The target is a polymer-forming cytoskeletal protein from Pseudomonadota.

Target sequence: MSIDGYFDINIKTPLGEKFATLHLISAGNDLTGEFITTKATFPINGSIDGNQITFTTQISISMGEINAQISGEVTEEGFSGEAKVLFGKLPIQGTRKPQI

Starting minibinder sequence: SRMLRAAKRFLRAVKKNRKKLTKLEYDYIVDAVESMIEFIENGSGKGRRAMLREAEKAIKYILEIVKDVPELKREAEKFLKEIERAL

Computed backbone of the complex, before any changes:
Amino acid sequence: MSIDGYFDINIKTPLGEKFATLHLISAGNDLTGEFITTKATFPINGSIDGNQITFTTQISISMGEINAQISGEVTEEGFSGEAKVLFGKLPIQGTRKPQI
Amino acid sequence: SRMLRAAKRFLRAVKKNRKKLTKLEYDYIVDAVESMIEFIENGSGKGRRAMLREAEKAIKYILEIVKDVPELKREAEKFLKEIERAL
Repeated sequence: MSIDGYFDINIKTPLGEKFATLHLISAGNDLTGEFITTKATFPINGSIDGNQITFTTQISISMGEINAQISGEVTEEGFSGEAKVLFGKLPIQGTRKPQI
Repeated sequence: SRMLRAAKRFLRAVKKNRKKLTKLEYDYIVDAVESMIEFIENGSGKGRRAMLREAEKAIKYILEIVKDVPELKREAEKFLKEIERAL
């Protein structure tokens, strides 16, 4: 199963859910790609260990955009993990988009 | 320190009022405040002001979560006030 692809991402926050598209591109153990929202596209940079990934990006909350470290497990079905901000952690889930 | 005492008082109030919060709210707040306490206990030197600004943002976000729970609102406001005094 390839890490690469597009994922429909849901981040659960106490004040509402946030949605984005995650584009993952692997090169060996290096992970690049894009975190795509309706307002902006942010680059991602991170690493791969088997089906486990970790990367940094920016996410939007009610107080503005903040840096986040996202980590979790990629499967054929999607992504499951957490977004870690400086003060707090948020559950994050994703569904792999069909390739067209 | 006053900031540390305010943070710990708020955390105790959060745990006391657990049933007034959803699991998502409770887990987020506890993790965030515990991380702030670790920063307050161990953080000094370069980047302290930037870290305090992030803590200020986080506690303001928490205030929106707990605004309808009077004890939590009061204790969060006290903690926020101590953070702002240090900025």

The structures and binding effects here are all model predictions, so experiments might show something different.

## Step 1: Position 46

Would Lys46→Arg leave the binder holding the target any differently from the starting design? No, predicted binding is essentially the same. Neither side chain keeps a steady hold on the target from this binder loop. A salt bridge appears between binder Asp31 and target Lys84 without evident benefit, and the starting design remains the current lead.

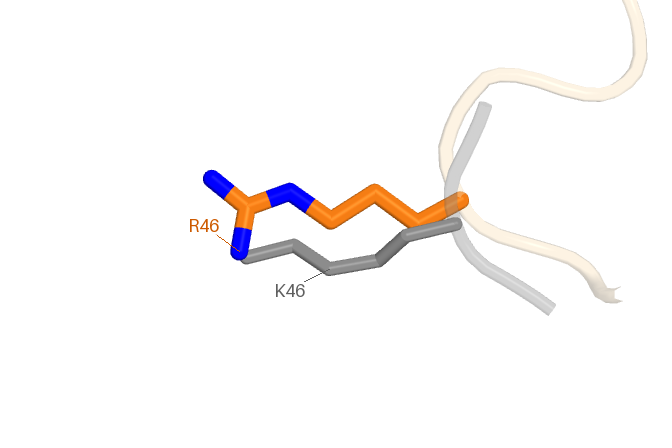
Lys46→Arg has no target residue near enough to draw; close-ups show the old side chain in gray, the new in orange and any target residues in blue. Each close-up shows one of several predicted models, with close polar atoms joined by dashes; the description keeps to bonds found in a majority of the models.

## Step 2: Position 32

Is the predicted effect of Ala32→Trp on affinity positive, negative or null? Strongly negative. From helix 2, tryptophan touches target Phe87, as alanine does, and adds a hydrogen bond to the backbone of target Leu86. However, binder Tyr28 and Asp31 lose their bonds to the target backbone, suggesting that the large ring disturbs the surrounding fit.

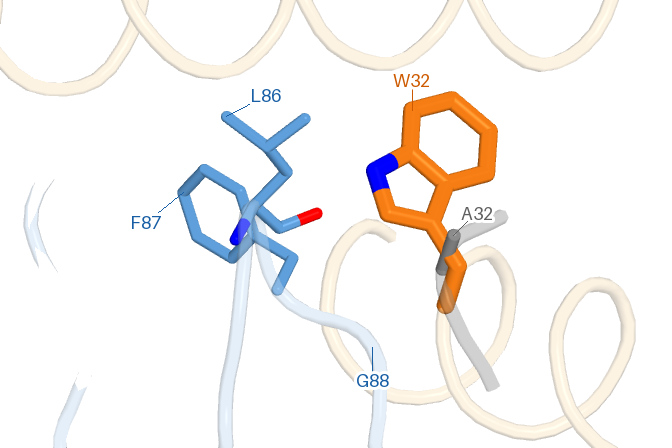
Ala32→Trp beside target Leu86, Phe87 and Gly88.

## Step 3: Positions 51 and 58

What does Met51→His/Ala58→Lys do to the modelled strength of the complex? It weakens it greatly. The original helix 3 residues rest against target Leu86 and Phe87, respectively, while the variant cannot be placed reliably. Polar side chains may suit this greasy patch poorly, though either replacement could be responsible.

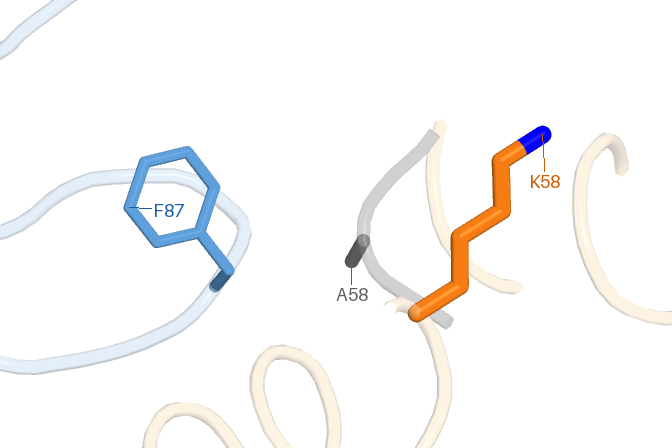
Ala58→Lys beside target Phe87.

## Step 4: Positions 32 and 57

With Ala32→Pro/Lys57→Ile, is binding tightened or loosened? Much loosened, by the look of the prediction. Beforehand, binder Ala32 meets target Phe87 and binder Lys57 grazes target Met63; afterwards, no dependable binding arrangement emerges. Proline, which interrupts helical hydrogen bonding, is the likelier culprit, but it is not tested alone.

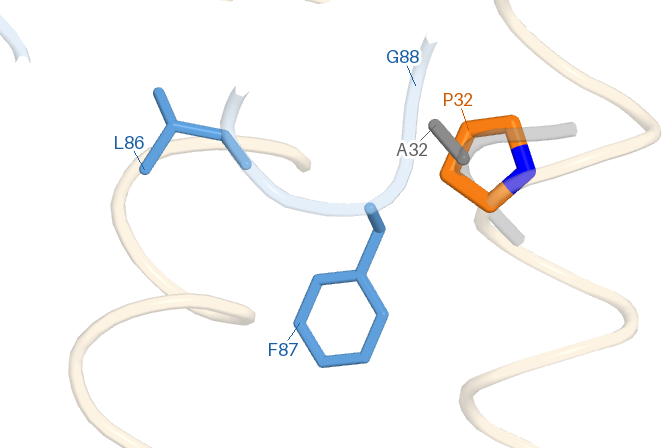
Ala32→Pro with target Leu86, Phe87 and Gly88.

## Step 5: Positions 58 and 60

Is the Ala58→Leu/Lys60→Leu variant a weaker or stronger partner? Far weaker, the model suggests. On helix 3, Leu58 keeps alanine's contact with target Phe87, while Leu60 gives up a faint touch on target Met63. Binder Tyr28 and Asp31 again lose their hydrogen bonds, perhaps because extra bulk at 58 displaces the target loop.

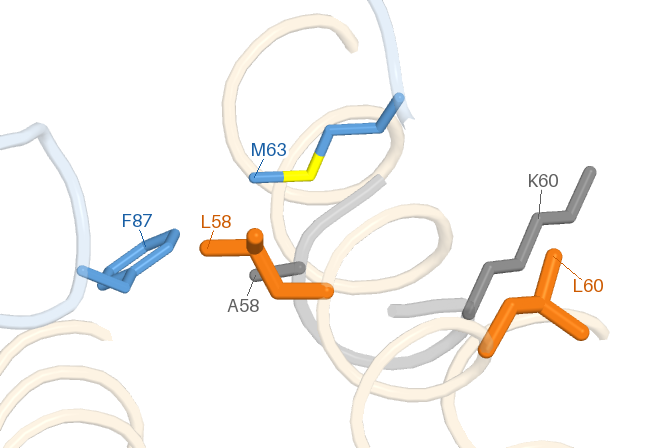
Ala58→Leu/Lys60→Leu with target Met63 and Phe87.

## Step 6: Position 32

Is Ala32→Ile likely to strengthen binding? Yes, predicted binding improves, and this becomes the current lead. Isoleucine keeps the contact with target Phe87, whose backbone now bonds to binder Ser35. Binder Tyr28 switches its hydrogen bond to the backbone of target Val85, and binder Asp31 releases target Lys89. A moderate hydrophobic side chain apparently fits where tryptophan does not.

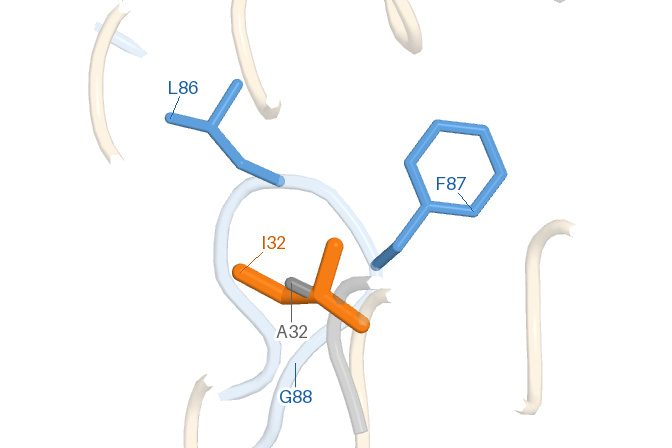
Ala32→Ile beside target Leu86, Phe87 and Gly88.

## Step 7: Positions 51 and 54

Would Met51→Lys/Glu54→Leu change how the current lead binds? Yes, it is predicted to bind more strongly, and both replacements carry forward alongside Ile32. On helix 3, Lys51 only brushes target Phe87, where methionine packs in the previous lead, and Leu54 takes over glutamate's contacts with target Leu86 and Phe87. Binder Asp31 regains its backbone bond to target Lys89. Leucine plausibly suits its oily neighbours better than a charge does, though the two replacements are not separated.

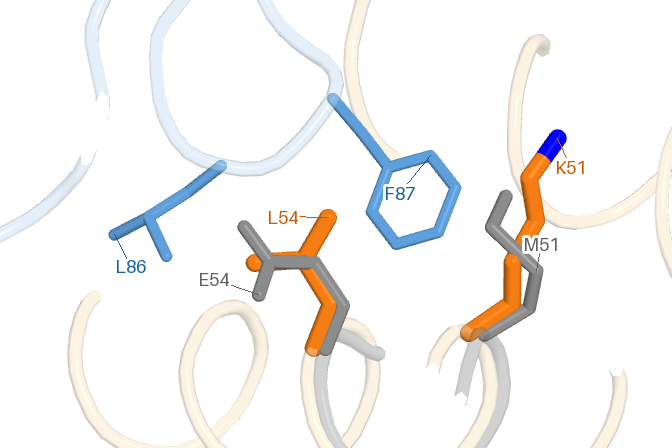
Met51→Lys/Glu54→Leu with target Leu86 and Phe87.

## Step 8: Positions 31 and 64

Is the computed effect of Asp31→Ser/Glu64→Asn on affinity positive, negative or null? Sharply negative. In the current lead, Asp31 bonds to the backbone of target Lys89, while Glu64 touches target Leu15 and bonds to target Ser62. The variant has no trustworthy placement, possibly because the shorter side chains cannot reach these partners.

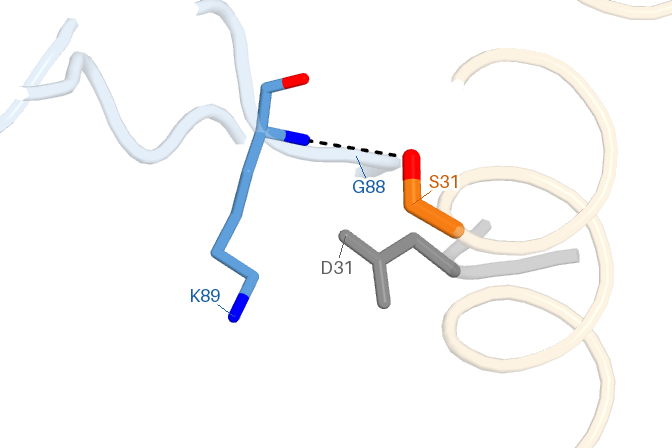
Asp31→Ser beside target Gly88 and Lys89.

## Step 9: Positions 60 and 64

What does Lys60→Glu/Glu64→Lys do to the predicted strength of the complex? Nothing notable, so the current lead stays. Binder position 60 still just grazes target Met63, and Lys64 lies against target Leu15 and Ser62 without glutamate's hydrogen bond. Reach may matter more than charge at 64.

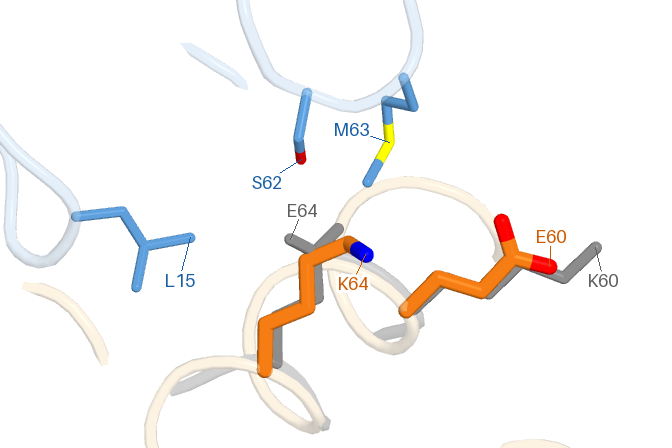
Lys60→Glu/Glu64→Lys with target Leu15, Ser62 and Met63.

## Step 10: Position 31

With Asp31→Thr, is binding tightened or loosened? Loosened, according to the model. Aspartate rests on target Gly88 and bonds to the backbone of target Lys89, whereas threonine only skims that stretch. Target Phe87 also loses its bond to binder Ser35 and its contact with binder Ala55, so the branched side chain may unsettle the loop's seating.

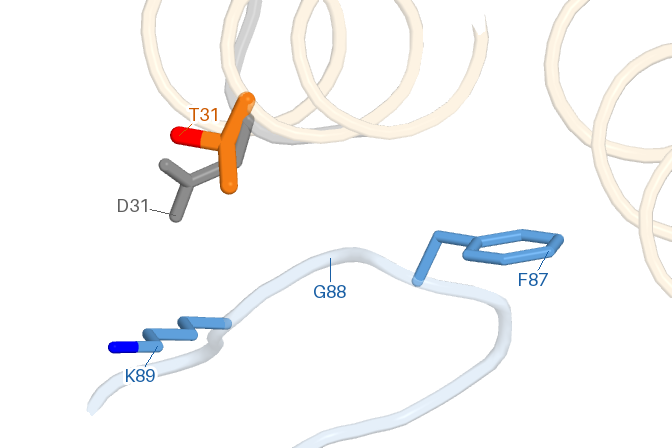
Asp31→Thr beside target Phe87, Gly88 and Lys89.

## Step 11: Positions 32 and 64

Is the Ile32→Lys/Glu64→Arg variant a weaker or stronger partner? Much weaker, it appears from the prediction. No reliable arrangement replaces the old contacts with target Phe87, Leu15 and Ser62. Since binder position 64 tolerates a positive charge in step 9, suspicion falls on placing lysine beside the target's aromatic ring.

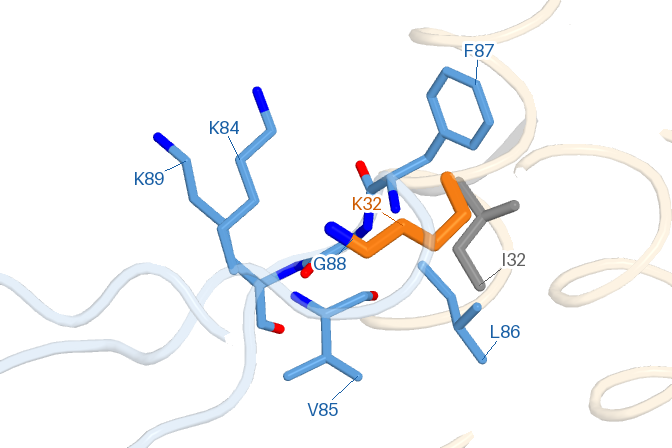
Ile32→Lys, laid onto the earlier design's pose, with target Lys84 through Lys89.

## Step 12: Positions 57 and 64

Is Lys57→Arg/Glu64→Asp likely to strengthen binding? No, it is expected to weaken it greatly. On helix 3, Arg57 keeps the contact with target Met63 and adds target Ile66, but Asp64 scarcely reaches target Leu15 and Ser62. This fits a need for length at 64, although arginine may share the blame.

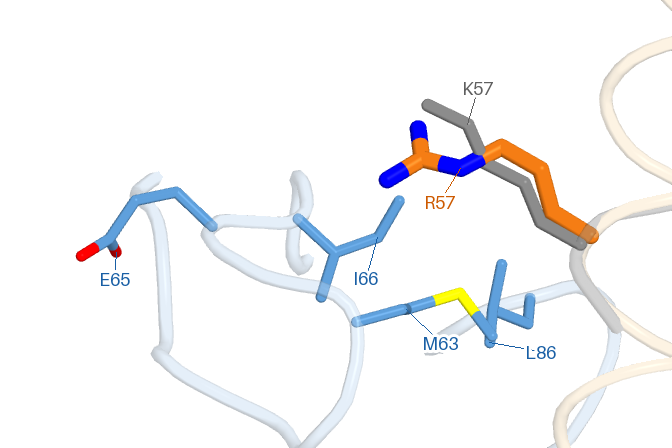
Lys57→Arg with target Met63, Glu65, Ile66 and Leu86.

## Step 13: Positions 32 and 61

Would Ile32→Lys/Tyr61→Glu leave the design binding any differently? Yes, far more weakly in the model. Binder Lys32 trades packing on target Phe87 for a bond to its backbone. Binder Glu61 bonds to target Ser62 but loses tyrosine's contacts with target Ile61 and Leu86. The new hydrogen bonds seemingly cannot repay the lost hydrophobic packing.

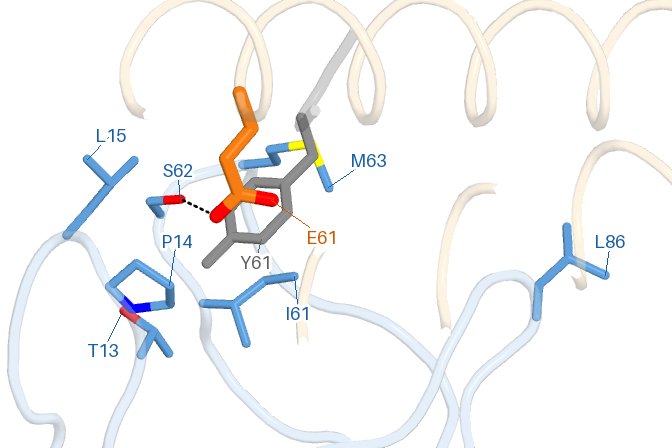
Tyr61→Glu among target residues including Leu15, Ile61, Ser62, Met63 and Leu86.

## Step 14: Positions 31 and 36

Is the predicted effect of Asp31→Lys/Met36→Lys on affinity positive, negative or null? Heavily negative. Helix 2 gives up both the aspartate that bonds to target Lys89 and a methionine against target Phe87, and no convincing complex emerges. Added positive charge may be unwelcome beside a hydrophobic loop flanked by lysines.

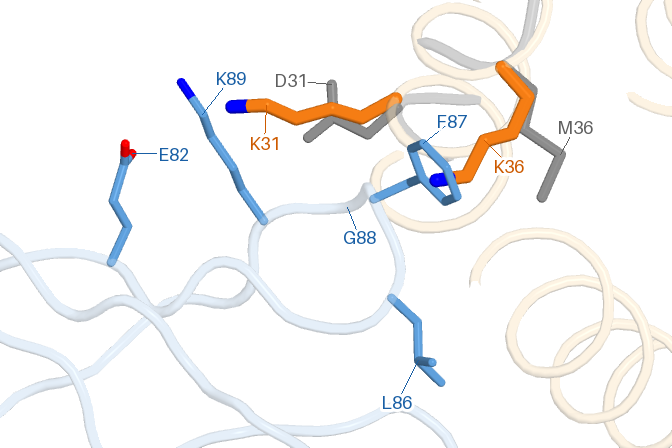
Asp31→Lys/Met36→Lys, laid onto the earlier design's pose, with target Glu82 and Leu86 through Lys89.

## Step 15: Positions 54 and 60

What does Leu54→Val/Lys60→Tyr do to the computed strength of the complex? It weakens it severely. Binder Val54 still meets target Leu86 and Phe87, while Tyr60 loses lysine's light touch on target Met63. Farther off, binder Leu24 leaves target Lys12 and Pro91. The binder may shift, but the local contacts do not explain so large a loss.

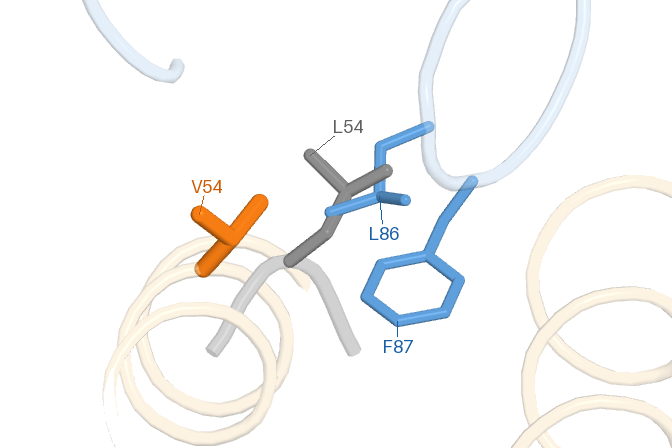
Leu54→Val beside target Leu86 and Phe87.

## Step 16: Positions 28 and 32

With Tyr28→Phe/Ile32→Ala, is binding tightened or loosened? Tightened, by the look of the model, and this becomes the current lead. Binder Phe28 stays against target Pro14, Gly88 and Leu90, giving up tyrosine's contact with target Lys89 and its bond to target Val85. The restored Ala32 touches target Phe87, now joined by binder Phe39. The pair may let the loop settle better, but neither replacement earns the credit alone.

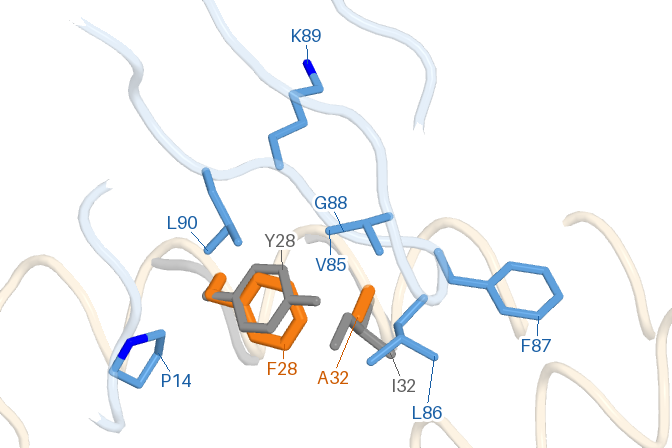
Tyr28→Phe/Ile32→Ala with target Pro14 and Val85 through Leu90.

## Step 17: Positions 58 and 65

Is the Ala58→Trp/Ile65→Phe variant a weaker or stronger partner? Far weaker, as modelled. Binder Trp58 exchanges alanine's contact with target Leu86 for target Ile61, Met63, Ile66, Val85 and Phe87, while binder Phe65 stays on target Pro14 and Leu15. Helix 2 loses contacts, including Ser35's hydrogen bond, so the added bulk may wedge the partners apart.

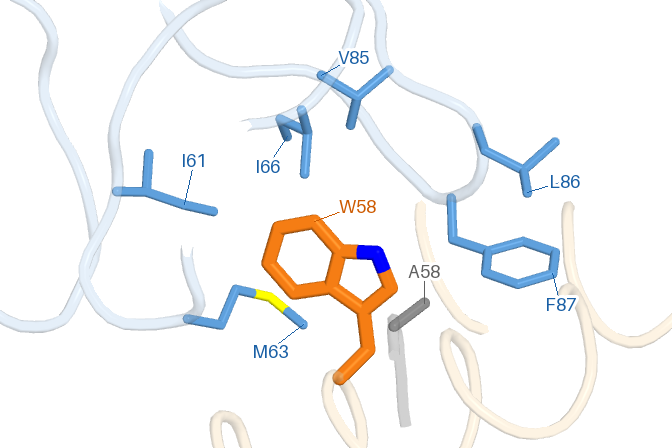
Ala58→Trp among target Ile61, Met63, Ile66 and Val85 through Phe87.

## What the predictions favor

The best design overall comes from step 16. It differs from the start by Tyr28→Phe/Met51→Lys/Glu54→Leu and is predicted to bind far better.

Final sequence: SRMLRAAKRFLRAVKKNRKKLTKLEYDFIVDAVESMIEFIENGSGKGRRAKLRLAEKAIKYILEIVKDVPELKREAEKFLKEIERAL

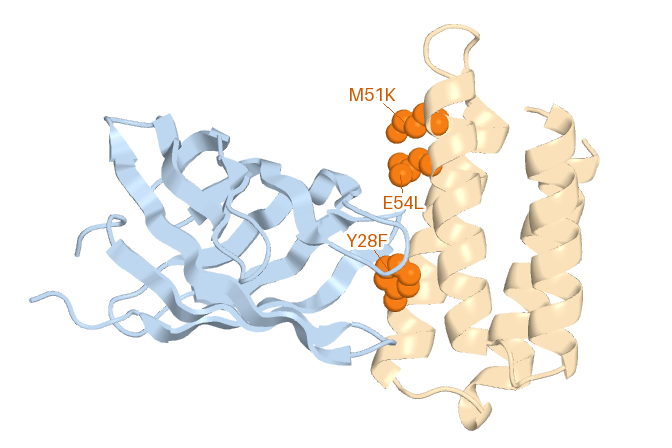
The final complex, with the target pale blue, the binder pale orange and side chains that differ from the start as orange spheres.

The predictions favor a largely hydrophobic cradle for target Leu86 and Phe87, built from binder Ala32, Met36, Phe39, Leu54, Ala55 and Ala58, with Ser35 bonding to the loop's backbone. Position 32 takes isoleucine alongside Tyr28 or, better, alanine alongside Phe28. Lysine is acceptable at 51 when paired with Leu54.

Next to this cradle, binder Leu24, Phe28, Tyr61 and Ile65 cover the target's Lys12 to Leu15 stretch with aliphatic and aromatic side chains. Aspartate fares best among the residues tried at binder position 31, and position 64 seems to want a long side chain.

The predictions disfavor tryptophan at 32. On the less certain evidence of paired replacements, they also argue against proline or lysine at 32, charges at 36 or 61, a shorter side chain at 54 and added bulk at 58. Extra contacts at one position offer little if the rest of the interface loses its fit.